Engineer: The target is a bacteriocin immunity protein from Streptococcus: MSGLNWFSGGNERQQQASLLIKDLVADLKQSGGKEPLQKVLLSFDEELKRGESSIPFILSRMTVAVSTVLKEHQITLSAKESDQLDDLYALLQIRYGY
The starting design is a 91-residue minibinder: SEEEERAEIRRIIEELRAELRRIEKRVRKALGDEGKDEIDKRMMRVILRELRRLYEELVEENENGSSVEIMKEMIAFMRQLFRKLRELAAR

The two are predicted to dock like this:
Amino acid sequence: MSGLNWFSGGNERQQQASLLIKDLVADLKQSGGKEPLQKVLLSFDEELKRGESSIPFILSRMTVAVSTVLKEHQITLSAKESDQLDDLYALLQIRYGY
Amino acid sequence: SEEEERAEIRRIIEELRAELRRIEKRVRKALGDEGKDEIDKRMMRVILRELRRLYEELVEENENGSSVEIMKEMIAFMRQLFRKLRELAAR
Repeated sequence: MSGLNWFSGGNERQQQASLLIKDLVADLKQSGGKEPLQKVLLSFDEELKRGESSIPFILSRMTVAVSTVLKEHQITLSAKESDQLDDLYALLQIRYGY
Repeated sequence: SEEEERAEIRRIIEELRAELRRIEKRVRKALGDEGKDEIDKRMMRVILRELRRLYEELVEENENGSSVEIMKEMIAFMRQLFRKLRELAAR
């Protein structure tokens, strides 16, 4: 039951990630001027919900896409927004099978 | 055939390993360049970290007999990242 319930853990992890993305997008909307990042996060949320690609592959693509958008649009995240993004990355890096 | 595709993937993995070793050296040199833009350096660090992780994941997927289609998508994305990393290092 601990960390090896990949059926339940996989679905729960996707649901938790969607909640983190929803909360982060809401904060980005309040900040203003961060719409490109909102779009990237929502796109990856849709991928997570579909479950067609492995979470490690989605995470790699998301990490690069987020970093690219922050650079190209010169977006600076607040401390709270940065922490939320870090929480999302940490959640998605959990590997079942331990 | 699927067997031919898997043999090709094994060969590509060896090529990616060699490319990864070469790009690591080039990135290390670029990160030591005090004249280089700090934002570009951060981007190079992110991309290189993800390339290493994707390489390890690709090797694991191949050993586990995973979908050829998924592995091909991973390979294509890794090649895109190599191109971007070479571009950043050259600036």
How does it sit?

Analyst: The structures and binding effects here are computed predictions, with nothing measured. The binder's second and third helices lie against a largely helical target surface. Binder Glu73, Met74 and Phe77 gather around target Phe57, while binder Glu50 hydrogen-bonds to target Ser60. Farther along, binder Ile39, Asp40 and Met43 meet target Lys71. Binder Glu57 and Glu60 form salt bridges with target Arg95.

Engineer: Call the best design at each point the parent sequence. Characterise the binding outcome of M74F.

Analyst: Binding is predicted to be impaired. Met74, on the binder's third helix, rests against target Phe57. The mutant has no reliable pose, so I can only infer that a rigid ring fits there less easily than flexible methionine.

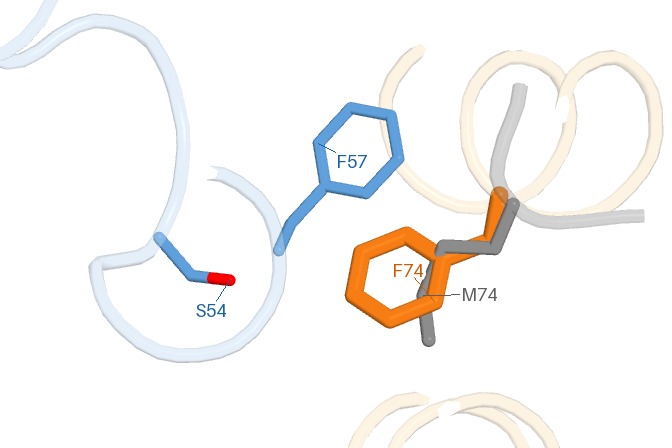
M74F near target Ser54 and Phe57, with the old side chain gray, the new one orange and target residues blue. Only one of the repeated predictions is pictured each time, with dashes for its possible hydrogen bonds; the description keeps to bonds found in a majority of the models.

Engineer: Would ordering F77M give me a better binder?

Analyst: No, a far worse one is predicted. Binder Phe77 spans target Phe57, Arg61 and Val64, and with methionine no dependable pose emerges. The broad ring probably fills that surface in a way a slender chain cannot.

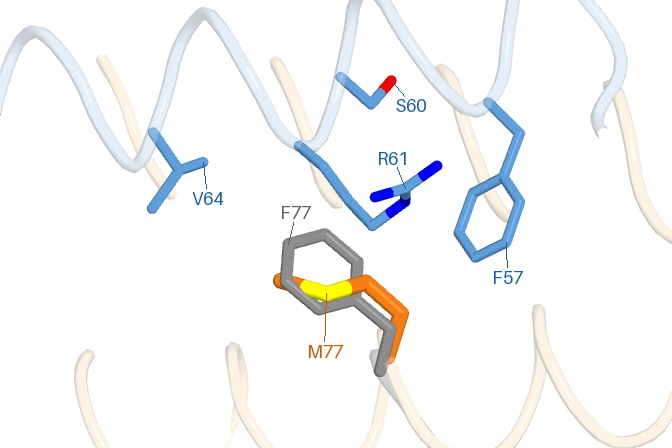
F77M laid onto the earlier pose, with target Phe57, Ser60, Arg61 and Val64.

Engineer: How does V46T bind compared with the parent sequence?

Analyst: About the same, as modelled, so Val46 stays. At this second-helix position, valine and the similarly shaped threonine both just graze target Thr63 and Ser67. Binder Met43 loses contact with target Lys71, at no evident cost.

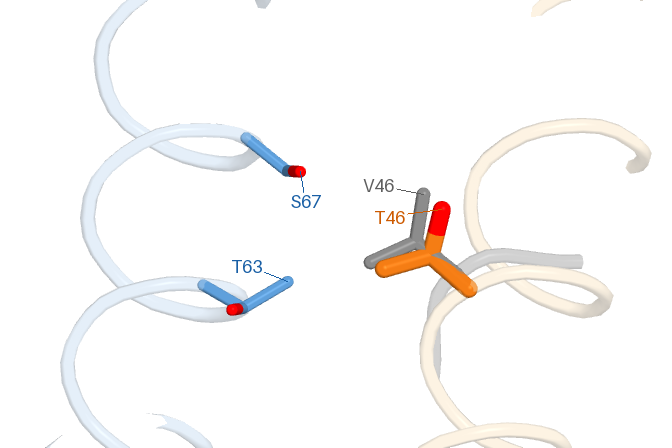
V46T beside target Thr63 and Ser67.

Engineer: Tell me plainly whether I70E helps or harms.

Analyst: It helps predicted binding greatly and enters the parent sequence. Ile70, on the binder's third helix, has no lasting target contact. Glutamate hydrogen-bonds to the backbone and side chain of target Ser54, in a loop, and packs against that serine and target Phe57. Its carboxylate apparently secures polar groups that isoleucine cannot use.

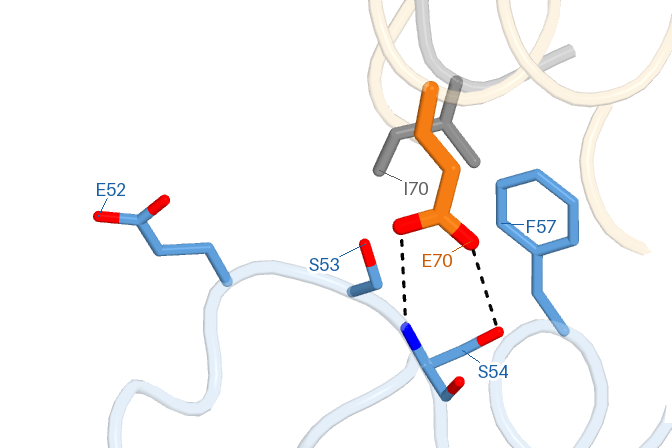
I70E with target Glu52, Ser53, Ser54 and Phe57.

Engineer: Can I order E61Y/M74V without worrying about losing binding?

Analyst: No, predicted binding drops. Binder Tyr61 hydrogen-bonds to target Ser54, which Glu61 only brushes, but binder Glu70 loses its bond to that serine's side chain. Binder Val74 still touches target Phe57. Competition for the serine or the shorter valine could be responsible.

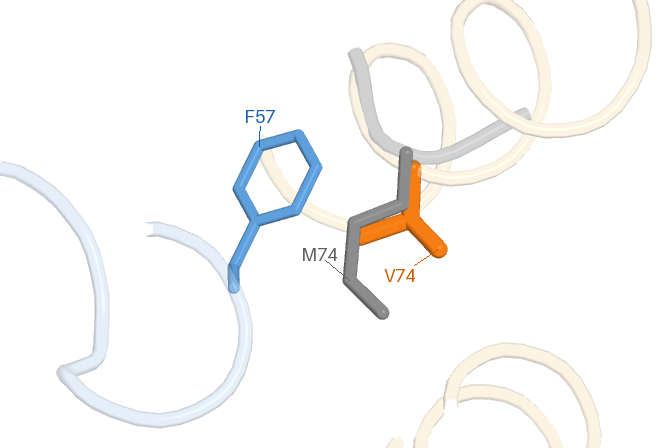
M74V against target Phe57.

Engineer: Assuming E61S/K84N were built, would it beat the parent sequence?

Analyst: Probably not; it is predicted to fall far short, with no trustworthy pose. In the parent sequence, binder Glu61 skims target Ser54 and binder Lys84 has no stable contact, so contacts don't explain this. Serine and asparagine both favor helices less, which may matter.

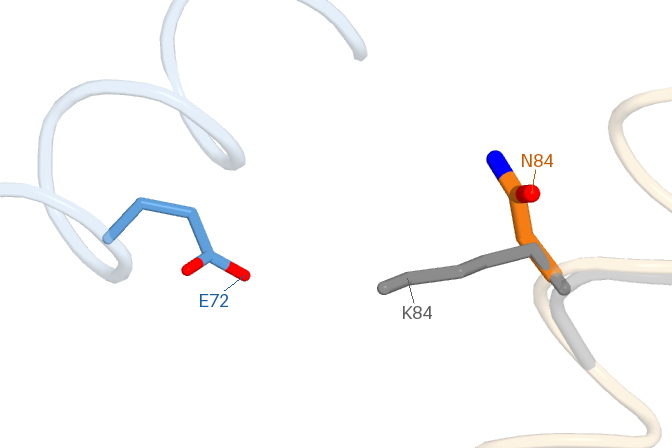
K84N laid onto the earlier pose, near target Glu72.

Engineer: Characterise the outcome of I39V/E70N.

Analyst: Predicted binding is impaired. Binder Val39 touches target Lys71 just as isoleucine does. Binder Asn70, shorter and uncharged, gives up target Ser54 and Phe57 and merely grazes target Glu52. The lost loop bonds are the likelier cause, though both changes come together.

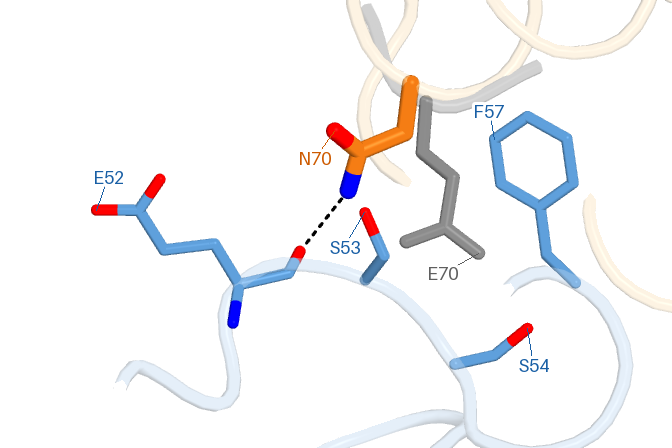
E70N with target Glu52, Ser53, Ser54 and Phe57.

Engineer: Would M43L give me a better binder?

Analyst: No, an equivalent one is predicted, and the parent sequence stands. Leucine on the binder's second helix retains methionine's packing against target Ser67 and Lys71 but leaves target Thr68. That contact seems dispensable.

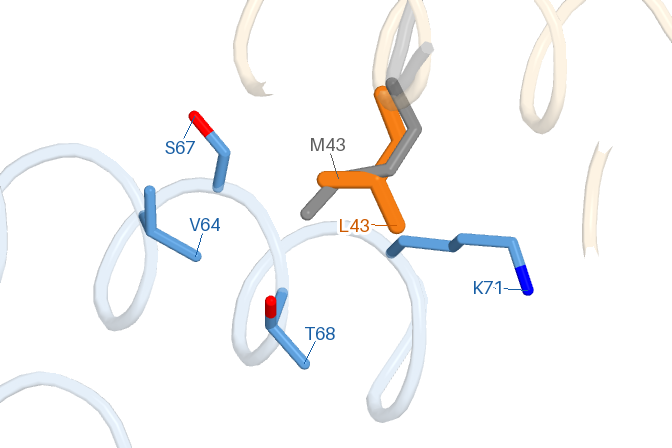
M43L with target Val64, Ser67, Thr68 and Lys71.

Engineer: Describe how V46M/E60R/E70D/E73L compares.

Analyst: It is expected to bind far more weakly. Binder Met46 gains packing against target Thr63 and Val64, and binder Leu73 keeps target Phe57. But binder Arg60 puts positive charge beside target Arg95, and binder Asp70 loses its hold on the target. Aspartate keeps glutamate's charge yet seems too short; the repulsion may also contribute.

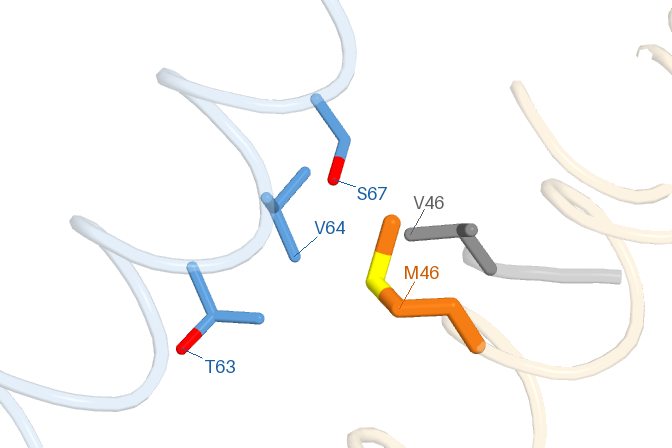
V46M with target Thr63, Val64 and Ser67.

Engineer: Does L54M/E70R/K84L/R91H help or harm?

Analyst: It harms predicted binding severely. Binder Arg70 only brushes target Ser54, without glutamate's hydrogen bonds. Binder residue 54 shifts from target Ser60 to Phe57, Leu84 finds no partner, and binder Met43 leaves target Ser67. Binder His91 removes a like charge near target Lys71, but any relief is outweighed, plausibly by the loss at the loop.

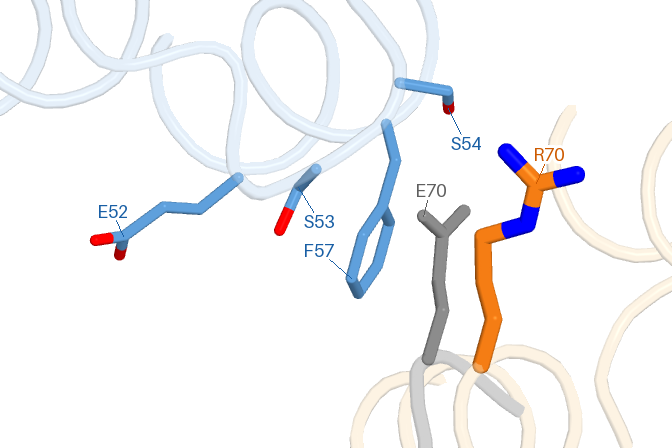
E70R with target Glu52, Ser53, Ser54 and Phe57.

Engineer: Can I order E70Q/L81V without losing binding?

Analyst: No, a large drop is predicted. Binder Gln70 has glutamate's length without its charge and hardly meets target Ser54. On the same helix, the shorter Val81 loses leucine's contact with target Val64. Either loss could matter.

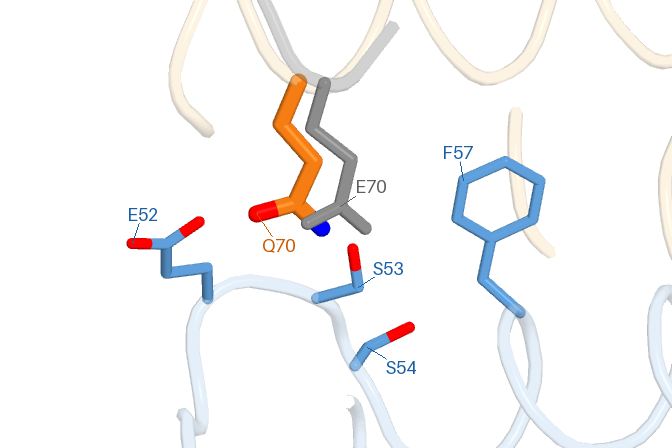
E70Q with target Glu52, Ser53, Ser54 and Phe57.

Engineer: If built, would R53Q beat the parent sequence?

Analyst: Probably not; the prediction is weaker binding. Arg53, on the binder's second helix, lightly touches target Ser60 and Gln93, and glutamine keeps only the former. Such faint contacts hardly explain the decline.

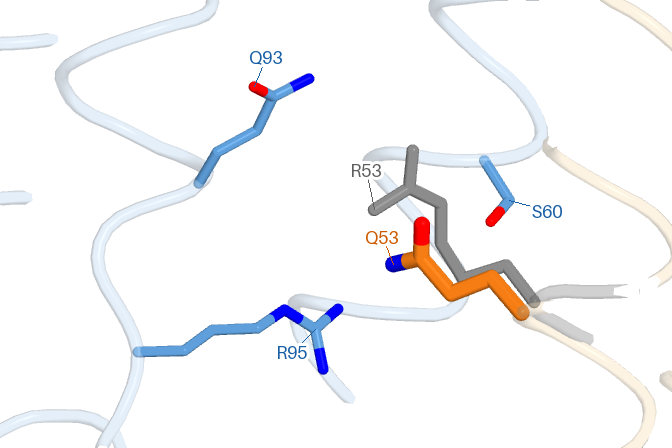
R53Q with target Ser60, Gln93 and Arg95.

Engineer: Characterise the outcome of L54V/E57M.

Analyst: Predicted binding improves, and both changes join the parent sequence. On the binder's second helix, Val54 packs against target Phe57, whereas leucine meets target Ser60. Binder Met57 keeps glutamate's contact with target Pro56 and adds Phe57. Enclosing these nonpolar rings with nonpolar side chains probably helps, though neither change is isolated.

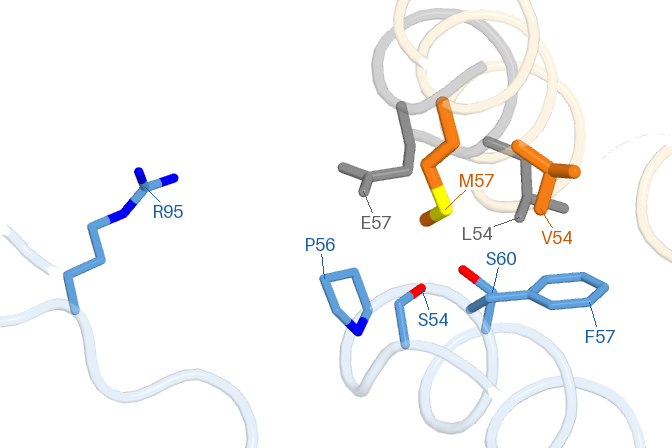
L54V/E57M with target Ser54, Pro56, Phe57, Ser60 and Arg95.

Engineer: Would ordering D40Y/E50S/E70S/F77Y give me a better binder?

Analyst: No, a worse one by prediction. Binder Tyr40 trades the salt bridge with target Lys71 for packing. Binder Ser50 bonds to target Ser60's backbone but loses glutamate's packing, binder Ser70 lets go of the loop, and binder Tyr77 leaves target Ser60 and Val64. Binder Val46 picks up target Val64 and binder Glu73 bonds to target Ser53, apparently without making up the difference.

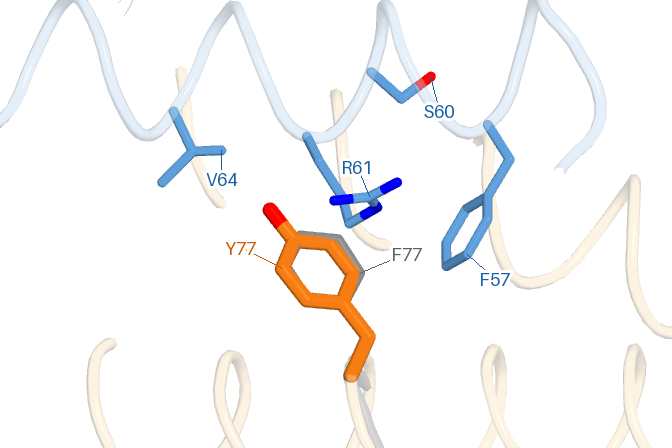
F77Y with target Phe57, Ser60, Arg61 and Val64, the old binder laid onto the new pose.

Engineer: How does D40W/M43S/E70Y/M74V compare?

Analyst: Its modelled binding is far weaker. Binder Trp40 touches target Lys71 without a salt bridge, and binder Ser43 loses target Ser67 and Thr68. Binder Tyr70 still bonds to target Ser54, though not its backbone. Binder Val74 keeps target Phe57, but binder Val54 slips off it, while binder Val46 gains target Ser67. No single loss can be blamed.

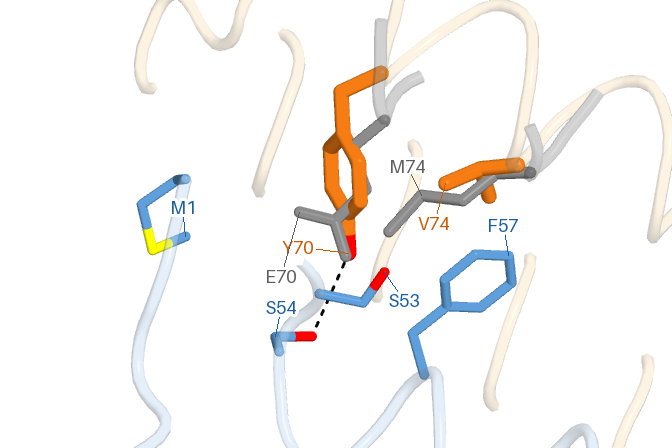
E70Y/M74V with target Met1, Ser53, Ser54 and Phe57.

Engineer: Plainly, does E50R/L81M help or harm?

Analyst: It harms predicted binding. Binder Arg50 retains packing against target Ser60, Thr63 and Val64 but lacks glutamate's hydrogen bond to Ser60. Binder Met81 still meets target Val64, while binder Phe77 loses target Ser60 and Val64. The changes may unsettle the middle of the interface.

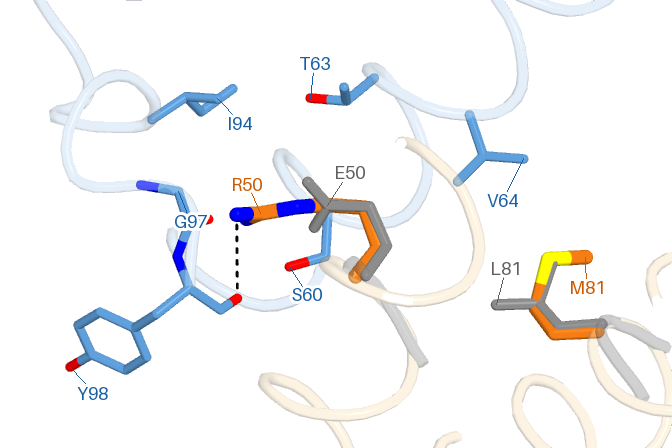
E50R/L81M with target Ser60, Thr63, Val64, Ile94, Gly97 and Tyr98.

Engineer: Can I safely order V46A/M57Y/F77T/K84R?

Analyst: No, predicted binding falls sharply, and the pose is uncertain. In the parent sequence, binder Val46 and Lys84 are peripheral, whereas Met57 and Phe77 both press on target Phe57. Replacing the Phe77 ring with small threonine is a strong suspect given F77M, but the other changes may contribute.

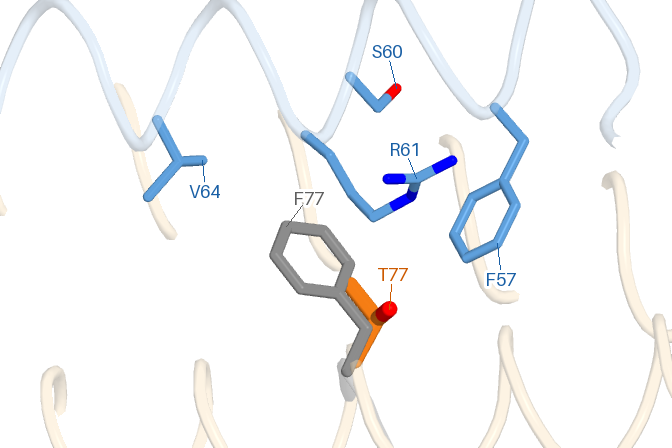
F77T laid onto the earlier pose, with target Phe57, Ser60, Arg61 and Val64.

Engineer: Assuming I39A/M43L/I47Y/E63A were built, would it beat the parent sequence?

Analyst: Most likely, yes; predicted binding improves, and all four changes carry forward. On the binder's second helix, Ile47 scarcely reaches target Val64, but tyrosine packs against it and hydrogen-bonds to target Thr68, which binder Leu43 vacates. Binder Ala39 keeps target Lys71, and binder position 63 has no steady contact either way. Tyrosine's ring and hydroxyl suit this mixed surface and plausibly explain the gain, though I47Y never appears alone.

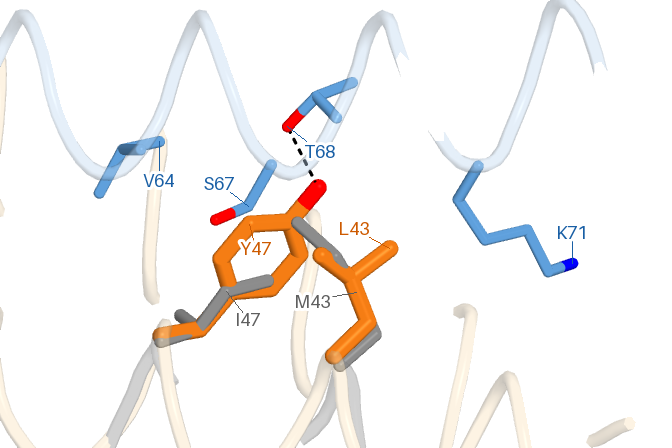
M43L/I47Y with target Val64, Ser67, Thr68 and Lys71.

Engineer: Characterise the outcome of L43Y/V46Y.

Analyst: Predicted binding is greatly impaired. Binder Tyr43 keeps target Ser67 and Lys71. Binder Tyr46 adds packing against target Thr63 and Ser67, plus hydrogen bonds to Thr63. Yet binder Ala39 loses target Lys71 and binder Glu50 loses target Thr63. The bulky rings may crowd out their neighbors.

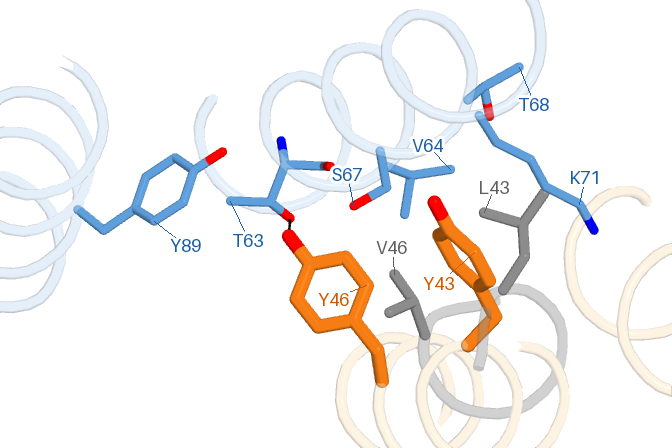
L43Y/V46Y with target Thr63, Val64, Ser67, Thr68, Lys71 and Tyr89.

Engineer: Which design comes out best overall?

Analyst: The one carrying I39A/M43L/I47Y/L54V/E57M/E63A/I70E, which has a confidently modelled interface and is predicted to bind far better than the start: SEEEERAEIRRIIEELRAELRRIEKRVRKALGDEGKDEADKRLMRVYLRELRRVYEMLVEENANGSSVEEMKEMIAFMRQLFRKLRELAAR

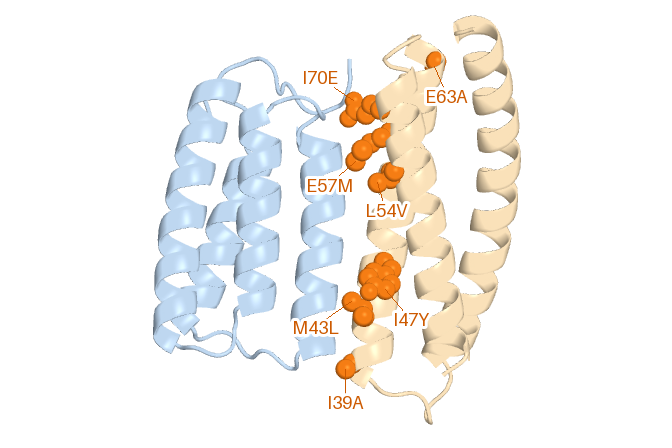
The final complex, with the target pale blue, the binder pale orange and side chains differing from the start as orange spheres.

Engineer: What does this target want from a binder?

Analyst: The predictions most clearly favor glutamate at binder position 70, with the reach and charge to engage target Ser54, and phenylalanine at 77, spanning target Phe57 to Val64. They also favor nonpolar binder side chains around target Pro56 and Phe57: Val54, Met57 and Met74.

Along the target helix, the preferred design uses binder Glu50 to bond with Ser60, binder Leu81 to cover Val64, and binder Tyr47 to link Val64 and Thr68. Target Lys71 pairs with binder Asp40, with leucine or methionine at binder position 43 alongside. Much of this support comes from combined changes, so individual contributions are less certain.

The predictions argue against replacing binder Glu70 or Phe77, putting phenylalanine at 74, or installing tyrosines at both 43 and 46. Positive charge near target Arg95 is also suspect. Even peripheral binder residues such as Arg53 deserve care, and new contacts may not pay when they displace existing ones.